Engineer: The target is an OmpR/PhoB-type domain-containing protein from Enterobacterales.

Target sequence: MINIQNGASEYGAVTDMHMNKLYGYLIDSSVLYLPFQQQLISHKGSSCQLRNTMGELLFYLIQHAGKGVVTDDEIILNVWEKNDLSGTYNRLWQVMQNLNKKLNKLGIKSELFMRVRGKGYYLINDKITPLYTRSTTIDRVINLTDGKKQFSYRNGI

Starting minibinder sequence: SKRARNGLRTYRFFLSVLRDALLEAEAEGASEEEEKEKQEEIAELKELIRELAEEKKAVPVPEGEEELEEILRREGDAYLEFVESLD

Backbone model:
């Protein structure tokens, strides 16, 4: 195979037409989820800051539970134990209940994830859209929220 | 329509974050040494708001989505007016 692409810059330009930078997810056409800022924003501008474990849980499930059931053990390993936290089924259940409550307050009335008794969770919502941007202005804002300047969105629930 | 609605929600979030940051920066008391840094932060936030508001107005809208196009334009104009009101 002969690759006619000769530079990272030229190759990157071709792939960038279809593979921009991921920055978030649009859930049910009504809630913006920014996983790197651990934030949910409703259509009406209300927002919710997720605690670190709850944010990690939501991000993990959105990335992995669409291709089949993600087991409780996989979740505990990747959300708790890999972050040096002690995880249990009861803690996972509790965090999931609190996550569903926050999503409901923001207007998401249907469940995103189905509990499979004795196994884990899978993603039943088919209206989660990954969001990509080429906007340098959005990149600058994202970097400000991720860097030394901390934006605080105070319209609590 | 999907891309335009995603744009509406995306720009609403970032403009809201920038607006809140600008209002907080203007409301804080500051020492004389912090005043220069405060003014630089305010100028940066105003420029980001202007850029995002203009991008929001330029979001491509499919034929038949004129109401969405009007929402995007009107909300972008409101943010531009907001920034100018602080001068």
């Amino acid at each position: 195979m002969i690759n006619i692409q000769n530079g990272a810059s030229e190759y990157g330009a071709v792939t960038d037409m279809h593979m921009n930078k991921l920055y978030g997810y649009l859930i049910d056409s009504s809630v913006l989820y920014l996983p790197f800022q651990q934030q949910l924003i409703s259509h009406k501008g209300s927002s919710c800051q997720l605690r670190n474990t709850m944010g990690e849980l939501l991000f993990y499930l959105i990335q992995h539970a669409g291709k089949g059931v993600v087991t409780d053990d996989e979740i505990i390993l990747n959300v708790w134990e890999k972050n040096d936290l002690s995880g249990t089924y009861n803690r996972l259940w509790q965090v999931m209940q609190n996550l569903n409550k926050k999503l409901n307050k923001l207007g998401i009335k249907s469940e995103l994830f189905m509990r499979v008794r004795g196994k884990g969770y899978y993603l039943i919502n088919d209206k989660i859209t990954p969001l990509y941007t080429r906007s340098t202005t959005i990149d600058r804002v994202i970097n400000l929220t991720d860097g030394k300047k901390q934006f605080s969105y105070r319209n609590g629930i | 329509s999907k891309r335009a609605r995603n744009g509406l929600r995306t720009y609403r979030f970032f403009l809201s974050v920038l607006r809140d940051a600008l209002l907080e920066a203007e409301a804080e008391g500051a020492s004389e040494e912090e005043e220069k840094e405060k003014q630089e932060e305010i100028a940066e936030l105003k420029e980001l708001i202007r850029e995002l508001a203009e991008e929001k107005k330029a979001v491509p809208v499919p034929e038949g989505e004129e109401e969405l196009e009007e929402i995007l334009r009107r909300e972008g104009d409101a943010y531009l007016e907001f920034v100018e009101s602080l001068d």

All structures and binding effects here are computed rather than measured, and may be mistaken.

The first step is R9N, F13L and F14Q. In the binder's first helix, R9 rests on target S29, F13 on target L32, and F14 on target I138, V141 and I142. How would this variant fare against the start?

Analyst: Likely far worse, with no reliable bound pose. Putting polar glutamine against a hydrophobic patch is a plausible cause, though any of the three mutations could contribute.

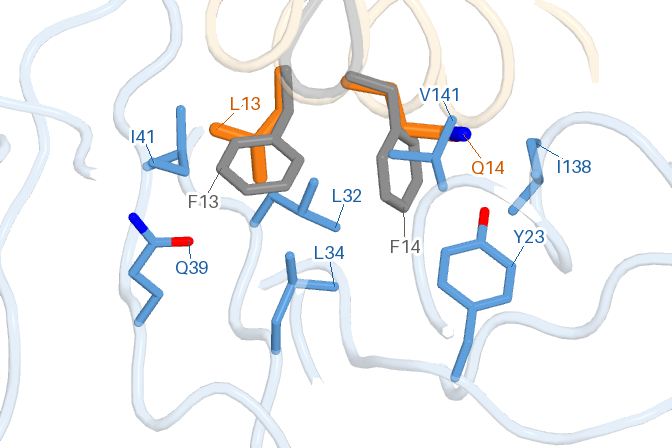
F13L and F14Q overlaid on the earlier pose, with old side chains gray, new ones orange, and target residues including L32, I138 and V141 blue. Here and below, any dashes link polar atoms that lie close in one sampled model; the text counts only contacts that most of the models share.

Engineer: What is the expected effect of D20E with E55V? Binder D20 has no stable contact, while E55, in the second helix, hydrogen-bonds to target S135.

Analyst: Binding is expected to fall sharply. No clear complex emerges. Valine's side chain cannot make that hydrogen bond, which may matter, but its effect is mixed with that of D20E.

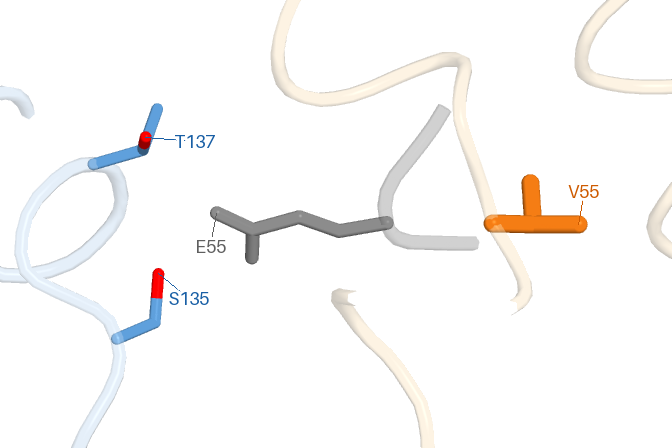
E55V overlaid near target S135 and T137.

Engineer: Binder L52 lies against target T137. True or false: L52K would cost binding.

Analyst: True, the predicted loss is large. The binder's placement becomes uncertain, probably because lysine brings a charge into a spot suited to nonpolar packing.

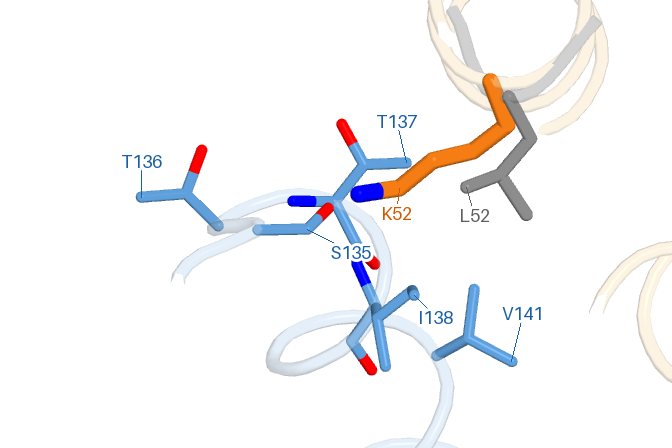
L52K overlaid near target T137, I138 and V141.

Engineer: Does R9V alone, replacing the arginine on target S29, strengthen, weaken or preserve binding?

Analyst: It roughly preserves it, by this estimate, so the start remains the running best. The pose shifts, valine has no lasting contact, and binder L48 picks up target V141. The arginine appears dispensable.

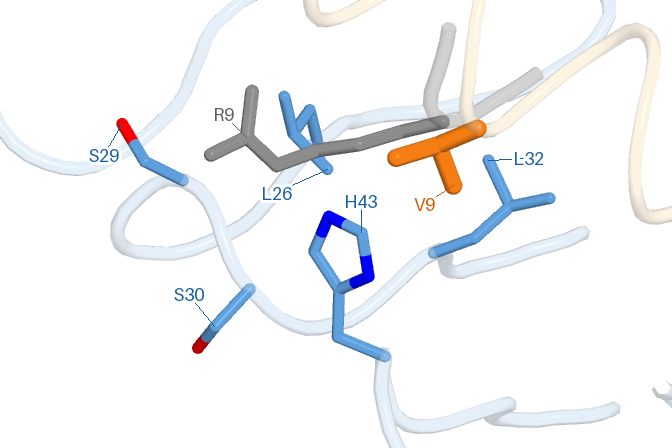
R9V near target L26, S29 and S30.

Engineer: Binder L48 leans on target R140. How would L48R fare?

Analyst: Likely far worse than the running best. There is no dependable pose, and repulsion between the two arginines is a reasonable explanation.

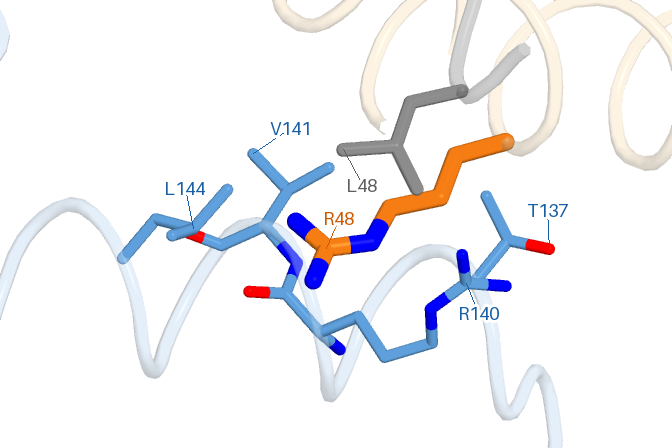
L48R overlaid near target R140, V141 and L144.

Engineer: What should I expect from N6M with A21Y? Binder N6 grazes target T129, and binder A21 has no regular partner.

Analyst: Much weaker predicted binding, without a well-defined complex. The old contacts are too sparse to explain it.

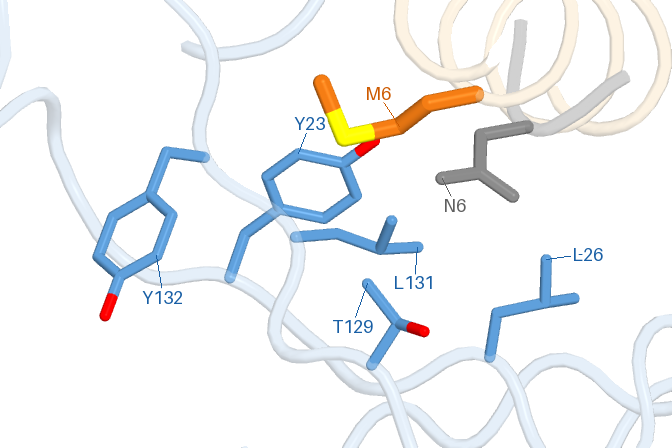
N6M overlaid near target L26, T129 and L131.

Engineer: True or false: D20F, replacing an aspartate with no stable target contact, would cost binding.

Analyst: True, computed binding drops steeply. No trustworthy pose shows why, though a large aromatic ring may be unsuitable at this polar position.

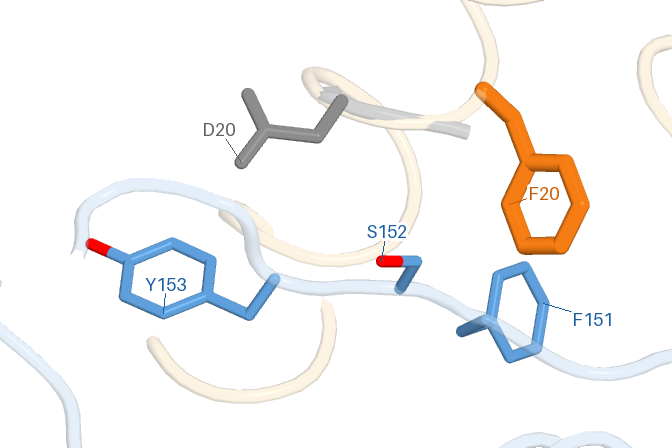
D20F overlaid near target F151, S152 and Y153.

Engineer: What is your estimate for F13E with D20N? They replace the ring on target L32 and that same unengaged aspartate.

Analyst: The pair greatly weakens binding, by this estimate, and leaves the pose unresolved. A carboxylate against hydrophobic L32 seems unfavorable, but this step cannot judge either mutation separately.

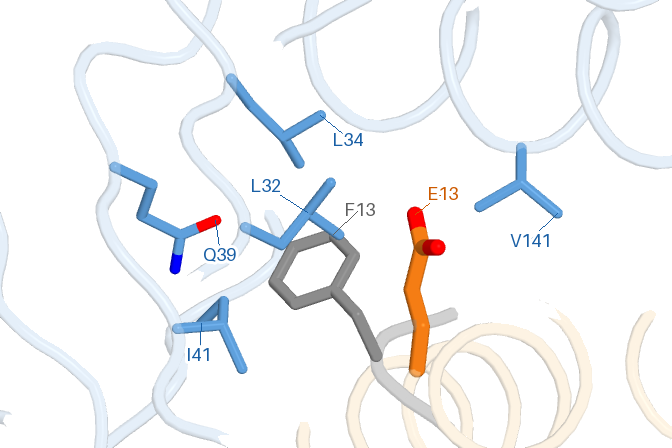
F13E overlaid near target L32, L34 and I41.

Engineer: Were the binder to carry R9K and F13I, changing its contacts with target S29 and L32 respectively, how would it fare?

Analyst: Likely better, and this becomes the running best. Binder K9 keeps target S29, I13 touches target L32, I41 and H43, and binder L48 gains target V141. Branched, nonpolar isoleucine may fit these strand and loop residues better than a flat ring, although the gain belongs to the pair.

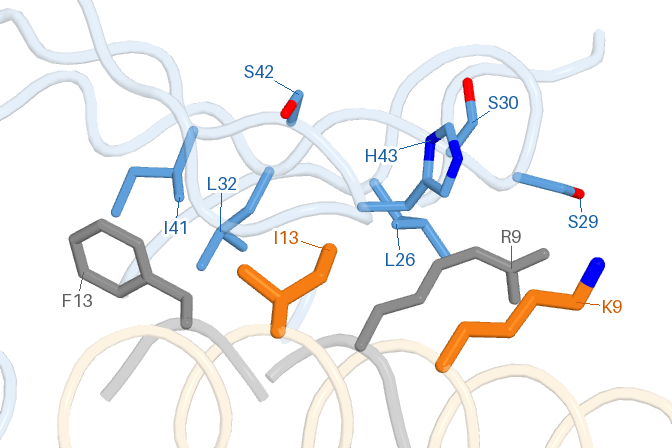
R9K and F13I near target S29, L32, I41 and H43.

Engineer: On that background, what is the expected effect of A21L? The alanine has no consistent target contact.

Analyst: Binding is expected to diminish greatly. The binder adopts a different pose, with L21 on target L131. Perhaps the existing interface cannot accommodate leucine with its present neighbors.

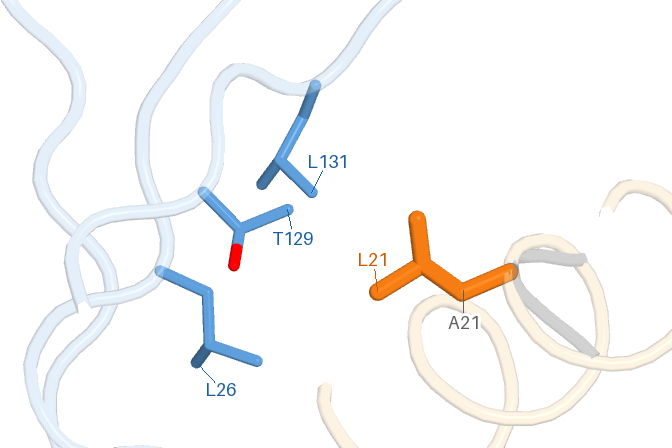
A21L near target L26, T129 and L131, with the old binder overlaid on the new pose.

Engineer: Binder I13 touches target L32, I41 and H43. Binder F14 now contacts target Y23, L32, I138, V141 and I142, and binder E55 hydrogen-bonds to target S135 and T137. True or false: I13Q, F14L and E55Y together would cost binding.

Analyst: True, and heavily, in the prediction. No convincing complex forms. Disturbing two hydrophobic contacts and a polar anchor at once is probably too much, though their shares are unknown.

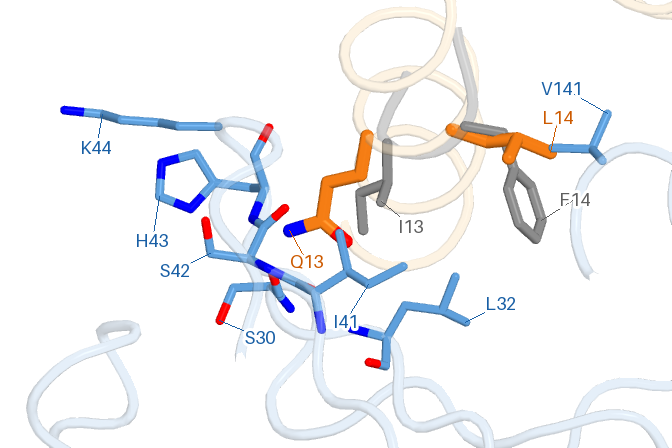
I13Q and F14L overlaid near target L32, I41, H43 and V141.

Engineer: In the running best, D20 just brushes target K44. Does D20N alone strengthen, weaken or preserve binding?

Analyst: It strengthens it, by this estimate, and is carried forward. Binder N20 hydrogen-bonds to the backbone of target K44, and binder S16 now rests against that lysine. Asparagine's amide can donate a hydrogen bond where aspartate's carboxylate cannot, which may explain the gain. It also points toward F13E as the problem in the earlier pairing.

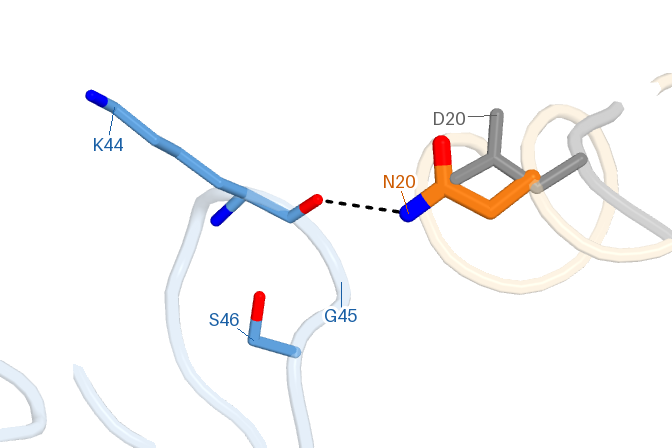
D20N near target K44, G45 and S46.

Engineer: With N20 in place, binder A21 lightly touches target K148. How would A21L fare here?

Analyst: Likely far worse than the running best. The leucine again meets target L131, and the pose shifts. Binder K9, S16 and V17 lose target S29, K44 and I41 respectively, so the new contact seems a poor trade.

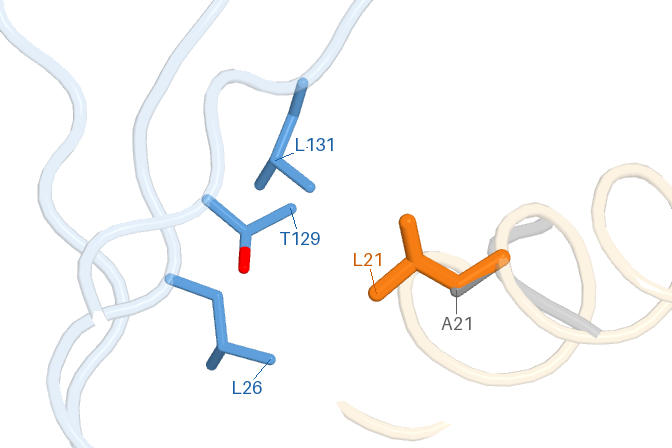
A21L beside target L26, T129 and L131, with the old binder overlaid on the new pose.

Engineer: What do you expect from R3E, Y11L and F14L? Binder R3 has no stable partner, Y11 sits on target I138, and F14 covers the target patch around L32 and V141.

Analyst: A large predicted loss, with no secure pose. Both aromatic rings give way to smaller side chains that may leave the patch poorly filled. Every variant replacing F14 so far fares badly, though none changes it alone.

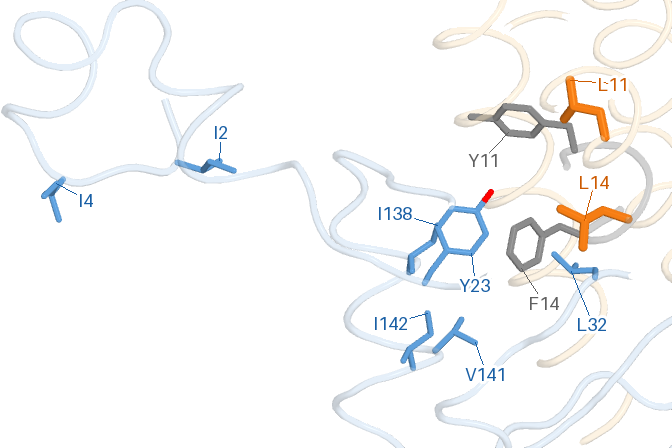
Y11L and F14L near target Y23, L32, I138, V141 and I142.

Engineer: Binder L18 contacts target V141. True or false: L18Y would cost binding.

Analyst: True, modelled binding is far weaker. In a shifted pose, tyrosine lies against target L144 and T145 and hydrogen-bonds to their backbones. Binder T10, I13 and F14 also gain target L32, S42 and T145 respectively. These added contacts don't explain the loss, though the bulky ring may push the helix out of a better position.

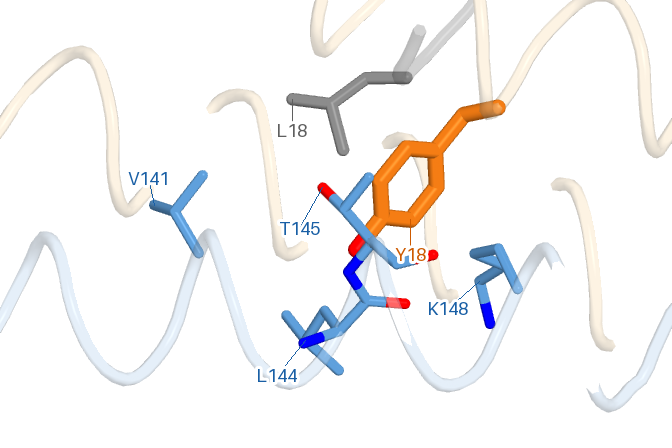
L18Y near target V141, L144 and T145.

Engineer: What is your estimate for K2E, L45V and L48I? Binder K2 has no lasting contact, L45 skims target L144, and L48 rests on target R140 and V141.

Analyst: They greatly weaken predicted binding. The binder sits differently, with I48 on target M19 and neither E2 nor V45 steadily engaged. Beta-branched side chains may suit this stretch of helix less well than leucine, but no mutation is isolated.

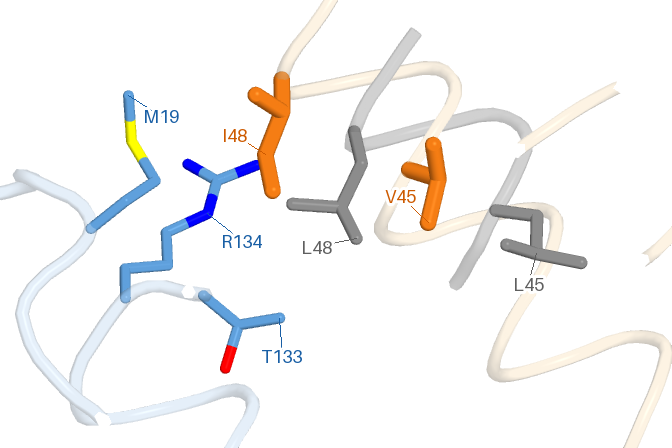
L45V and L48I near target M19, T133 and R134, with the old binder overlaid on the new pose.

Engineer: How would R3Q, L18V and A21L fare together? Binder R3 has no regular contact, L18 lies on target V141, and A21 grazes target K148.

Analyst: Likely better, and all three are kept. Binder Q3 stays unengaged, V18 retains target V141, and L21 reaches target L144. The pose shifts, and binder I13 loses target H43, while binder E37, K38 and E41 gain target S152, Y153 and F151 respectively. The smaller valine may let the helix settle so that leucine fits at 21, though a role for R3Q cannot be excluded.

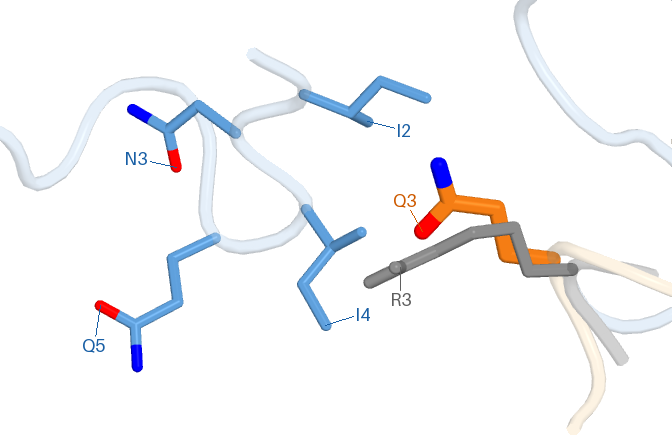
R3Q with target I2, N3, I4 and Q5.

Engineer: What is the expected effect of E44Y with L48D? In the binder's second helix, E44 only brushes target R140 and F151, while L48 lies against target R140 and V141.

Analyst: Binding is expected to diminish sharply, so neither is kept. No reliable pose emerges. Although aspartate could in principle pair with target R140, it may sit poorly beside nonpolar V141, and the bulky tyrosine could also contribute.

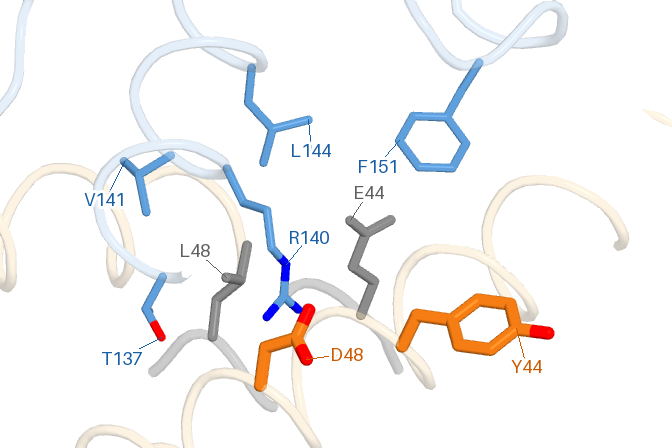
E44Y and L48D overlaid near target R140, V141, L144 and F151.

Engineer: Which design is best overall?

Analyst: The one carrying R3Q, R9K, F13I, L18V, D20N and A21L. It is predicted to bind far better than the start, with a confidently modelled interface.

Its sequence is: SKQARNGLKTYRIFLSVVRNLLLEAEAEGASEEEEKEKQEEIAELKELIRELAEEKKAVPVPEGEEELEEILRREGDAYLEFVESLD

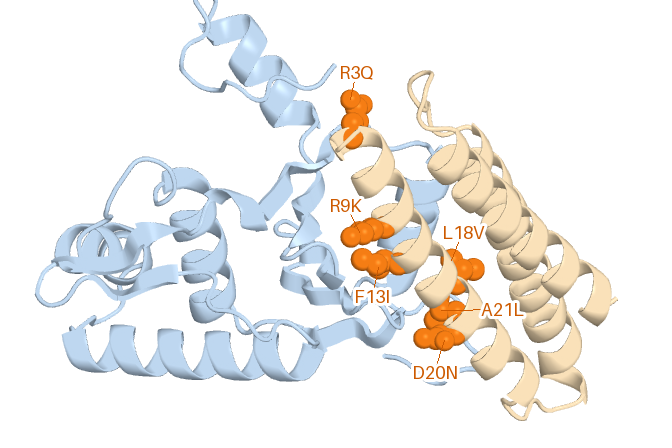
The whole final complex, with the target pale blue, the binder pale orange, and side chains that differ from the start as orange spheres.

Engineer: What does this target want from a binder?

Analyst: The predictions favor a hydrophobic center on the first helix. Aromatic F14 spans target Y23, L32, I138, V141 and I142, with binder Y11 also on I138. Branched I13 fits target V31, L32 and I41. Small V18 and larger L21 are favored in combination, against target V141 and L144.

Around that center, they favor polar contacts: binder S16 and a neutral amide at 20 bond to the backbone of target H43 and K44 respectively. Binder position 9 looks more tolerant.

On the second helix, they favor leucines at 48 and 52, beside acidic residues. Binder E51 forms a salt bridge with target R140, and binder E55 hydrogen-bonds to target S135 and T137. Binder E24, E37 and E41 extend the interface to the target loop from F151 to R154.

They disfavor positive charge at binder 48 or 52, aromatic bulk at 18 or 20, and leucine at 21 introduced alone. Polar replacements at 13, aspartate at 48, and loss of F14 or E55 also look risky, though that evidence comes only from combined mutations.